Designing a minibinder against the HicA toxin

The chemical problem at this site is that greasy and charged groups lie side by side. The target, the HicA toxin of an alphaproteobacterial toxin-antitoxin system, offers a strand with backbone groups available for hydrogen bonding, and a neighbouring helix that mixes nonpolar and polar side chains. A binder has to cover the nonpolar surface without leaving polar groups stripped of water and short of partners.

Target sequence: MDHRHRKVLHALFAHPVSGNINFTSVQHMLTELGADIDNRSGARIGVTLKGHTVVFHHAHKTLPVEEVLQVKKFLTDSGIDPADYPV

The starting binder, 77 residues long: SRLEELLNNPRTRRILDRALEAMREKFPNGIASEDEVDTALFYALLRIGGPDFVIPAELFDYAFDQFMAYLKRIRNQ

In silico complex, binder last:
């Protein structure tokens, strides 16, 4: 995985939770992990990884903290560990 | 089906029911654009489901369709 995207991955798991994570950077990182991104109506984004499709909302340039937690949970449930992608 | 599995899960069903109730309270006059419904529904599910509940696309689509049908019924009254 590209070093830029490894930085994005680690930012999603940072403590305390960051409010400065760019949404498009997360989408590109997810694509590099093998996710399929489906731009639905409005701001709705469908993300499919390992046969599971979830929804996120792209209304702003950065992810709200609550959505960062959702992406982090999705990645954890999908077996993604930031330790496997050292920065 | 995937949706049937989700709707048969008691926690998921409670989250869905509470989110749709919150949506009805938010738009009591039945006036909302699709973008407003999409945004409000996402944040209702997010708030009610909490950080351990990632929103399945099948559930979101079902809830969205249910609420749009509700709005259509209100407009026709």
């Amino acid at each position: 995985m590209d070093h830029r995207h490894r930085k994005v991955l680690h930012a999603l798991f940072a403590h305390p939770v960051s409010g400065n994570i760019n949404f498009t950077s997360v989408q590109h990182m997810l694509t590099e992990l093998g996710a399929d991104i489906d731009n639905r109506s409005g701001a709705r984004i469908g993300v499919t990884l390992k046969g599971h499709t979830v929804v996120f909302h792209h209304a702003h340039k950065t992810l709200p903290v609550e959505e960062v937690l959702q992406v982090k949970k999705f990645l954890t449930d999908s077996g993604i560990d930031p330790a496997d992608y050292p920065v | 089906s995937r949706l049937e599995e989700l709707l048969n899960n008691p926690r998921t069903r409670r989250i869905l029911d509470r989110a749709l109730e919150a949506m009805r309270e938010k738009f009591p006059n039945g006036i909302a654009s699709e973008d407003e419904v999409d945004t409000a529904l996402f944040y209702a599910l997010l708030r009610i489901g909490g950080p351990d509940f990632v929103i399945p696309a099948e559930l979101f689509d079902y809830a969205f369709d249910q609420f749009m049908a509700y709005l259509k019924r209100i407009r026709n009254q």

All structures and binding effects here, however plausible, are computed rather than measured. Each mutant is built on the best design so far, called the template, and compared with it. Changes are always in the binder.

1. Problem: Would Val54→Ile/Phe60→Tyr likely compromise the binder's hold on the target? Solution: Yes, the predicted hold is far weaker. In the template, the binder's loop residue Val54 nestles among target Val54, Phe56, Lys73 and Phe74, while Phe60, in helix 4, rests on target Arg44 and Val55. The mutant has no reliable bound structure. An extra methyl or hydroxyl could crowd either spot, but the two effects cannot be separated.

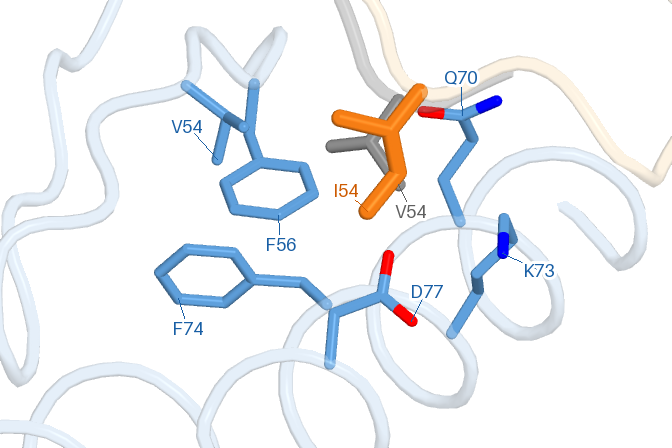
Val54→Ile near target Val54, Phe56, Lys73 and Phe74, with the old side chain gray, the new one orange and target residues blue. In every panel, a dashed line is a polar contact in that particular model; only those that persist from model to model count as bonds in the text.

2. Problem: Does Gly50→Tyr/Asp52→Tyr enhance affinity over the template? Solution: No, predicted affinity is greatly diminished. The backbone of loop residue Gly50 hydrogen-bonds to target Gln70, and Asp52 only grazes target Lys73. With both tyrosines, the model finds no convincing placement. Glycine permits backbone angles that other residues resist, so the loop may lose its shape.

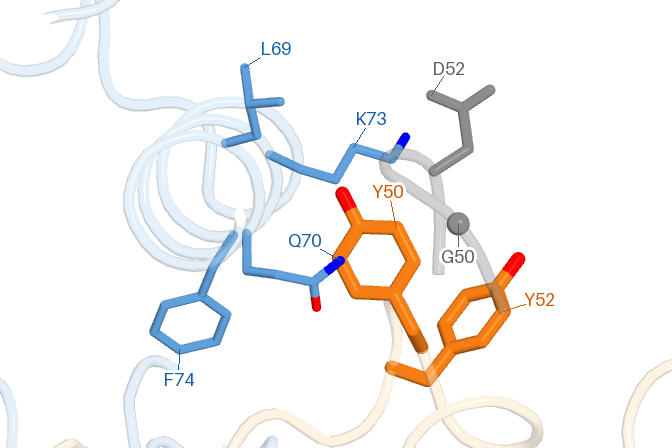
Gly50→Tyr/Asp52→Tyr laid onto the earlier design's pose, near target Leu69, Gln70, Lys73 and Phe74.

3. Problem: What consequence does Tyr43→Trp/Leu46→Tyr have for binding? Solution: Predicted binding becomes weaker. Both positions are in helix 3. Tyr43 brushes target His57 and Pro64, whereas tryptophan leans firmly on Pro64. Tyr46 lies against target Glu66 and Gln70, just as leucine does. The contacts do not explain the loss, though the larger rings may fit less comfortably.

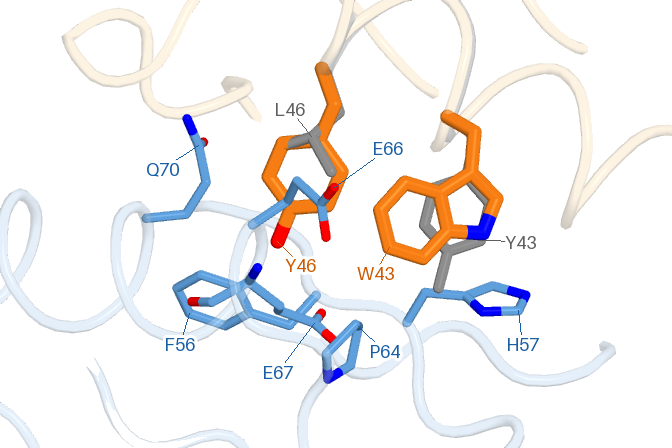
Tyr43→Trp/Leu46→Tyr with target His57, Pro64, Glu66 and Gln70.

4. Problem: Would Phe42→Pro/Phe64→Val be preferred for engaging the target? Solution: No, the template is predicted to bind far better. Phe42 reaches from helix 3 to target Val55, Phe56, His57 and Glu67, while Phe64, in helix 4, merely skims target Arg44. The mutant's docking is unresolved. Proline both removes a ring and interrupts helical hydrogen bonding, making it the likelier cause.

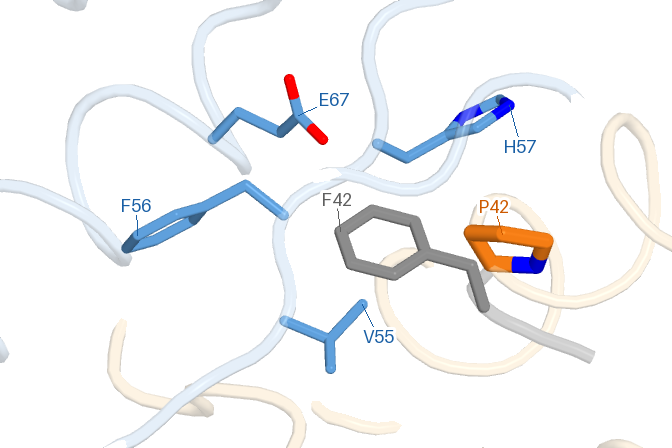
Phe42→Pro with target Val55, Phe56, His57 and Glu67.

5. Problem: Is binding tighter, looser or the same with Gly50→His/Phe60→Asp? Solution: Much looser, by prediction, with no dependable complex. Gly50, whose backbone bonds to target Gln70, again acquires a bulky side chain. Aspartate at 60 might seem a natural partner for target Arg44, but it cannot cover that residue and target Val55 as phenylalanine does. Either change could be responsible.

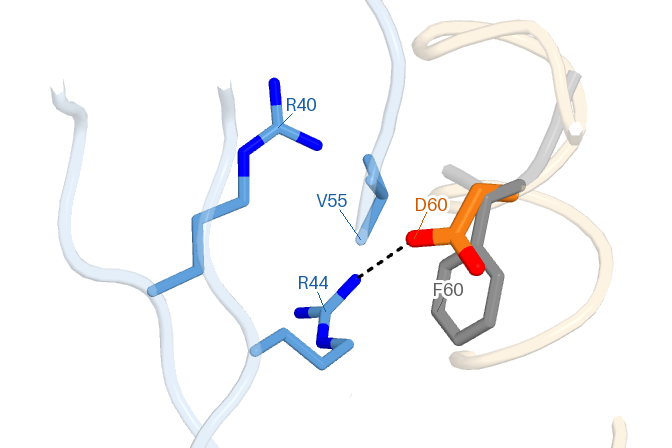
Phe60→Asp with target Arg40, Arg44 and Val55.

6. Problem: Would Phe42→Gln likely loosen the binder's grip? Solution: Yes, the computed grip is far weaker, and no binding geometry is well supported. This single change isolates position 42. Glutamine has reach, but its flexible, polar side chain probably cannot replace a flat ring against target Val55, Phe56 and His57.

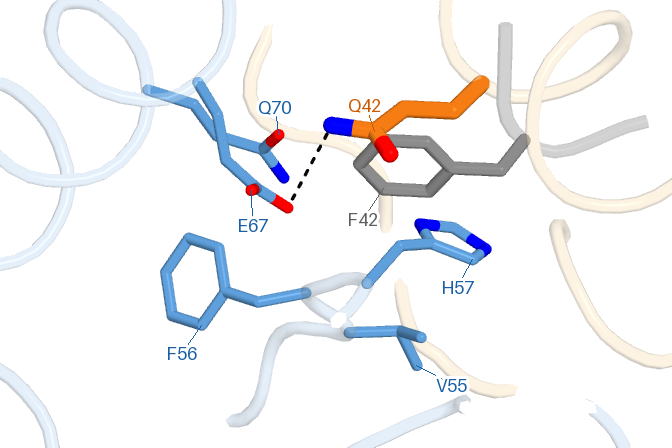
Phe42→Gln with target Val55, Phe56, His57, Glu67 and Gln70.

7. Problem: Does Phe42→Ala/Pro51→Ala show enhanced affinity? Solution: No, modelled affinity falls sharply, and the binder's position becomes uncertain. Alanine suits a helix but would leave most of the Phe42 space empty. The other change removes the proline that stiffens the loop and touches target Leu69. Given the previous mutant, losing the aromatic ring may be explanation enough.

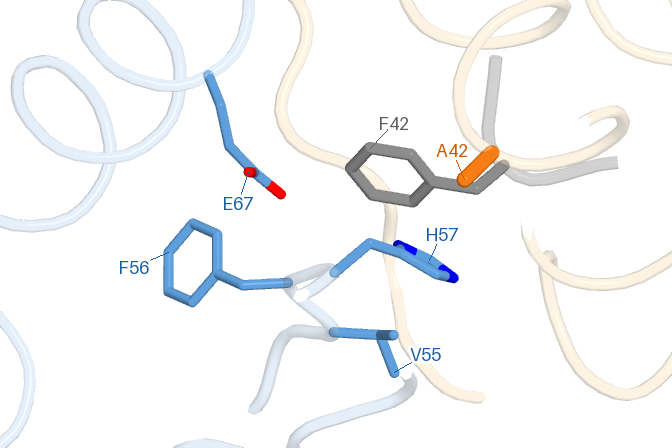
Phe42→Ala with target Val55, Phe56, His57 and Glu67.

8. Problem: What does Phe42→Asn do to binding? Solution: Binding is expected to become much weaker, again without a trustworthy complex. Asparagine is shorter than glutamine and just as polar. Neither amide substitutes for the ring, which suggests that the patch around target Phe56 needs broad nonpolar cover.

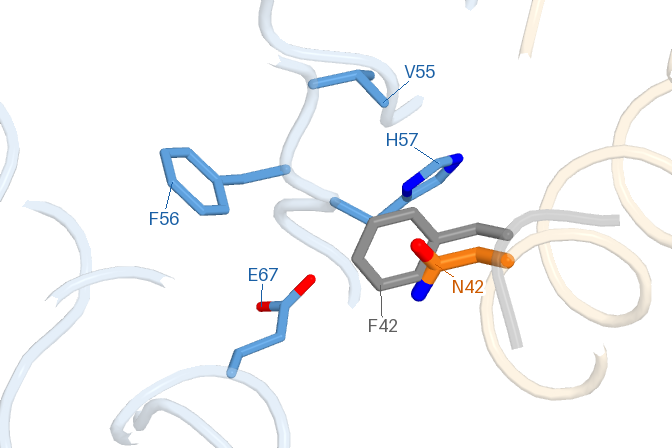
Phe42→Asn with target Val55, Phe56, His57 and Glu67.

9. Problem: Would Asp35→Thr/Phe53→Ile be preferred over the template? Solution: No, the prediction strongly favors the template. Asp35, in helix 3, has only a glancing contact with target Gly42, and loop residue Phe53 bonds to target Gln70 through its backbone. Isoleucine could in principle keep that bond, yet the mutant cannot be placed reliably. Perhaps the ring supports the loop, or the branched threonine disturbs the helix.

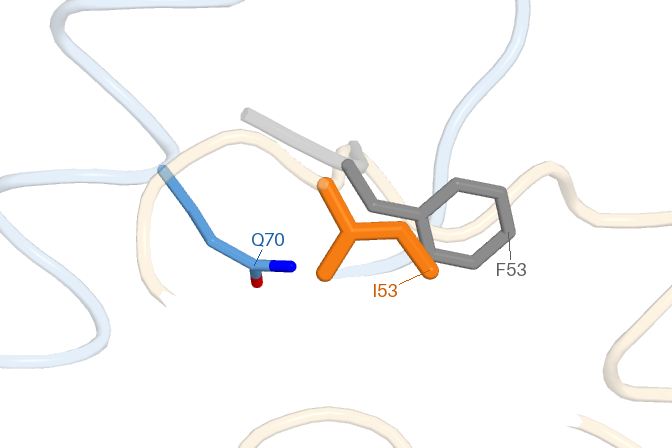
Phe53→Ile with target Gln70.

10. Problem: What is the verdict on Phe42→Tyr: tighter, looser or the same? Solution: About the same in the prediction. Tyrosine keeps the packing against target Val55, Phe56 and His57 and hydrogen-bonds to target Glu67. Meanwhile, binder Asp38 replaces Thr39 as the hydrogen-bond partner of target His57. The ring appears to be what matters, and the new bond may only repay the cost of taking the hydroxyl out of water. The template keeps Phe42.

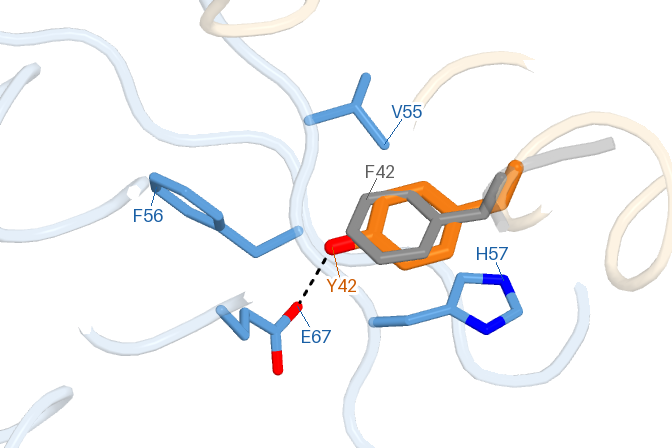
Phe42→Tyr with target Val55, Phe56, His57 and Glu67.

11. Problem: Would Glu34→Lys likely compromise the binder's hold? Solution: Unlikely; the predicted hold tightens. Neither residue makes a lasting target contact from this spot in helix 3. Elsewhere, binder Arg47 gains a salt bridge to target Glu66 and Ile55 packs against target Val55, while Asp38 loses its packing against target Arg44. The benefit looks indirect, perhaps from easing repulsion among the binder's nearby acidic residues. Lys34 joins the template.

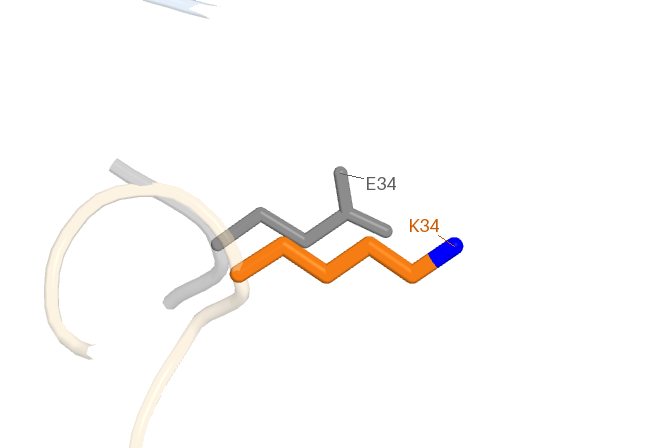
Glu34→Lys, with no target residue close enough to be drawn.

12. Problem: Does Asp61→Tyr/Phe64→Leu improve on the template's affinity? Solution: Yes, predicted affinity is enhanced. In helix 4, Asp61 forms salt bridges with target Arg40 and Arg44; tyrosine instead lies against Arg44 and hydrogen-bonds to it. Leu64 lightly touches the same arginine, where Phe64 has no steady contact. Binder Asp38 regains its packing there, although the Arg47 salt bridge and the Gly50 bond to target Gln70 disappear. A ring against arginine may be worth more than exposed ion pairs, but credit belongs to both changes together, and both are kept.

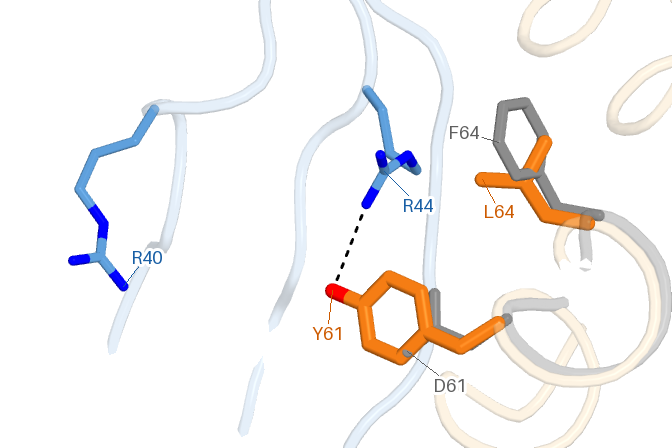
Asp61→Tyr/Phe64→Leu with target Arg40 and Arg44.

13. Problem: How does Leu45→Phe affect binding? Solution: Computed binding becomes stronger. Position 45, in helix 3, has no persistent target contact before or after. Binder Ile55 actually loses its packing against target Val55, and Tyr61 its hydrogen bond to target Arg44, so contacts do not account for the gain. The larger side chain may fill out the binder's own core. Phe45 is carried forward.

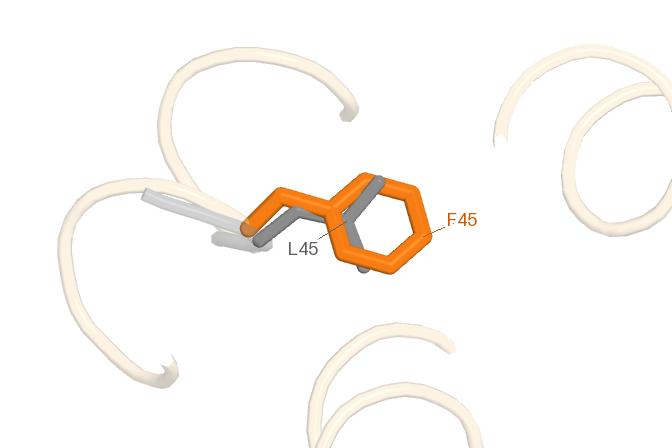
Leu45→Phe, with no target residue near enough to show.

14. Problem: Would Pro51→Ile/Phe60→Tyr be the preferred partner for the target? Solution: No, the template is expected to bind better. Ile51 extends proline's contact with target Leu69 to include Glu66, and Tyr60 stays on target Arg44 and Val55. Binder Val54 gains contact with target Phe56, but Phe42 loses touch with target Val55. A floppier loop or a poorly accommodated hydroxyl could outweigh the added contacts. Phe60→Tyr also appears in the first mutant, but never alone.

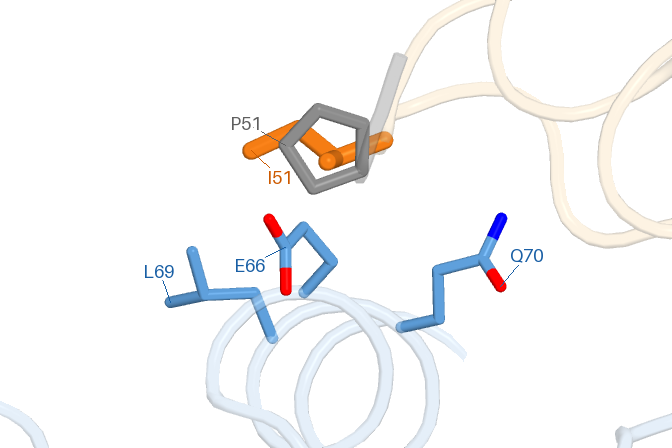
Pro51→Ile with target Glu66, Leu69 and Gln70.

15. Problem: Does Thr12→Pro/Leu71→Ala make binding tighter, looser or the same? Solution: Tighter, according to the model. Position 12 in helix 2 and position 71 in helix 4 stay clear of regular target contact in both designs, so the interface offers no explanation. Proline is often comfortable near the start of a helix, and alanine favors helices generally, so the pair may help the fold. Both enter the template.

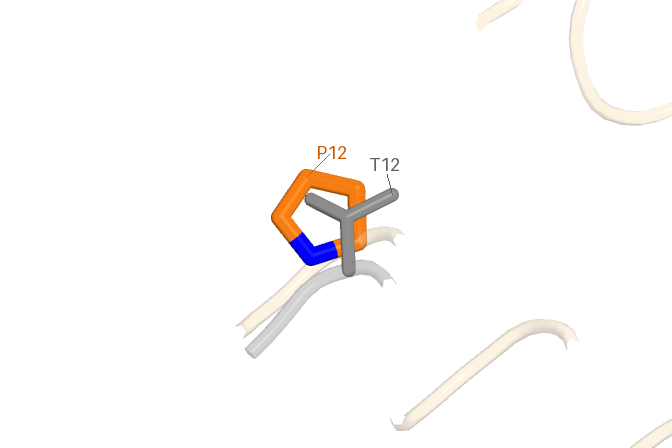
Thr12→Pro, with no target residue within drawing range.

16. Problem: Would Asp38→Glu/Leu46→Ala likely weaken the hold on the target? Solution: Yes, the predicted loss is large, leaving no credible bound arrangement. From helix 3, Asp38 makes a salt bridge with target Arg44, and Leu46 covers target Glu66 and Gln70. Glutamate keeps the charge but moves it outward, while alanine gives up most of leucine's surface. Either could spoil the fit.

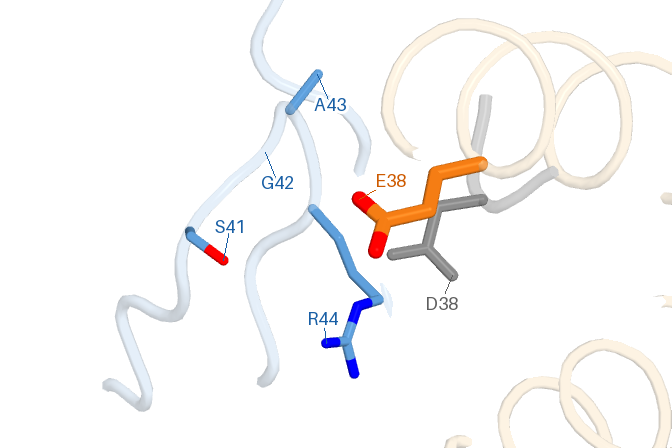
Asp38→Glu with target Ser41, Gly42, Ala43 and Arg44.

17. Problem: Does Asp38→Asn show enhanced affinity over the template? Solution: No, predicted affinity is comparable. Asparagine trades the salt bridge with target Arg44 for a hydrogen bond and packing against the same residue. A short polar partner seems sufficient here, even without charge. The template keeps Asp38.

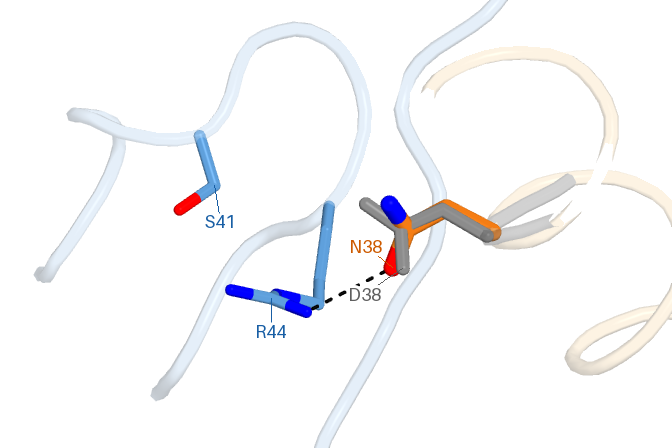
Asp38→Asn with target Ser41 and Arg44.

The best design is mutant 15, which carries Thr12→Pro/Glu34→Lys/Leu45→Phe/Asp61→Tyr/Phe64→Leu/Leu71→Ala. It is predicted to bind far better than the start, with a confidently modelled interface, although its Lys34 sits near the like-charged target Arg44.

Final sequence: SRLEELLNNPRPRRILDRALEAMREKFPNGIASKDEVDTALFYAFLRIGGPDFVIPAELFYYALDQFMAYAKRIRNQ

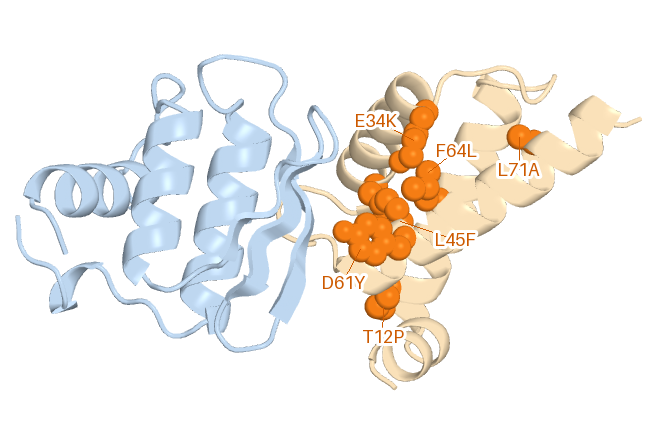
The final complex, with the target pale blue, the binder pale orange and side chains that differ from the start as orange spheres.

What does this target want? The predictions most clearly favor an aromatic ring at binder position 42, phenylalanine or tyrosine, against target Val55, Phe56 and His57. Around target Arg44, they favor a short polar residue at 38, aspartate or asparagine, with Phe60 and the Tyr61/Leu64 pair. Leu46 covers target Glu66 and Gln70, and the binder's compact Val54 fits beside target Lys73 and Phe74. Backbone hydrogen bonds complete the interface, joining binder Phe53, Ile55 and Ala57 to target Gln70, Val55 and Thr53, respectively.

The predictions argue against amides, and probably alanine or proline, at 42. They also discourage remodelling the loop from Gly50 to Val54 or resizing Leu46, though that evidence comes only from paired changes. Extra contacts do not guarantee a gain, and several predicted improvements come from positions that make no steady contact with the target, so the binder's own fold and charge deserve attention too.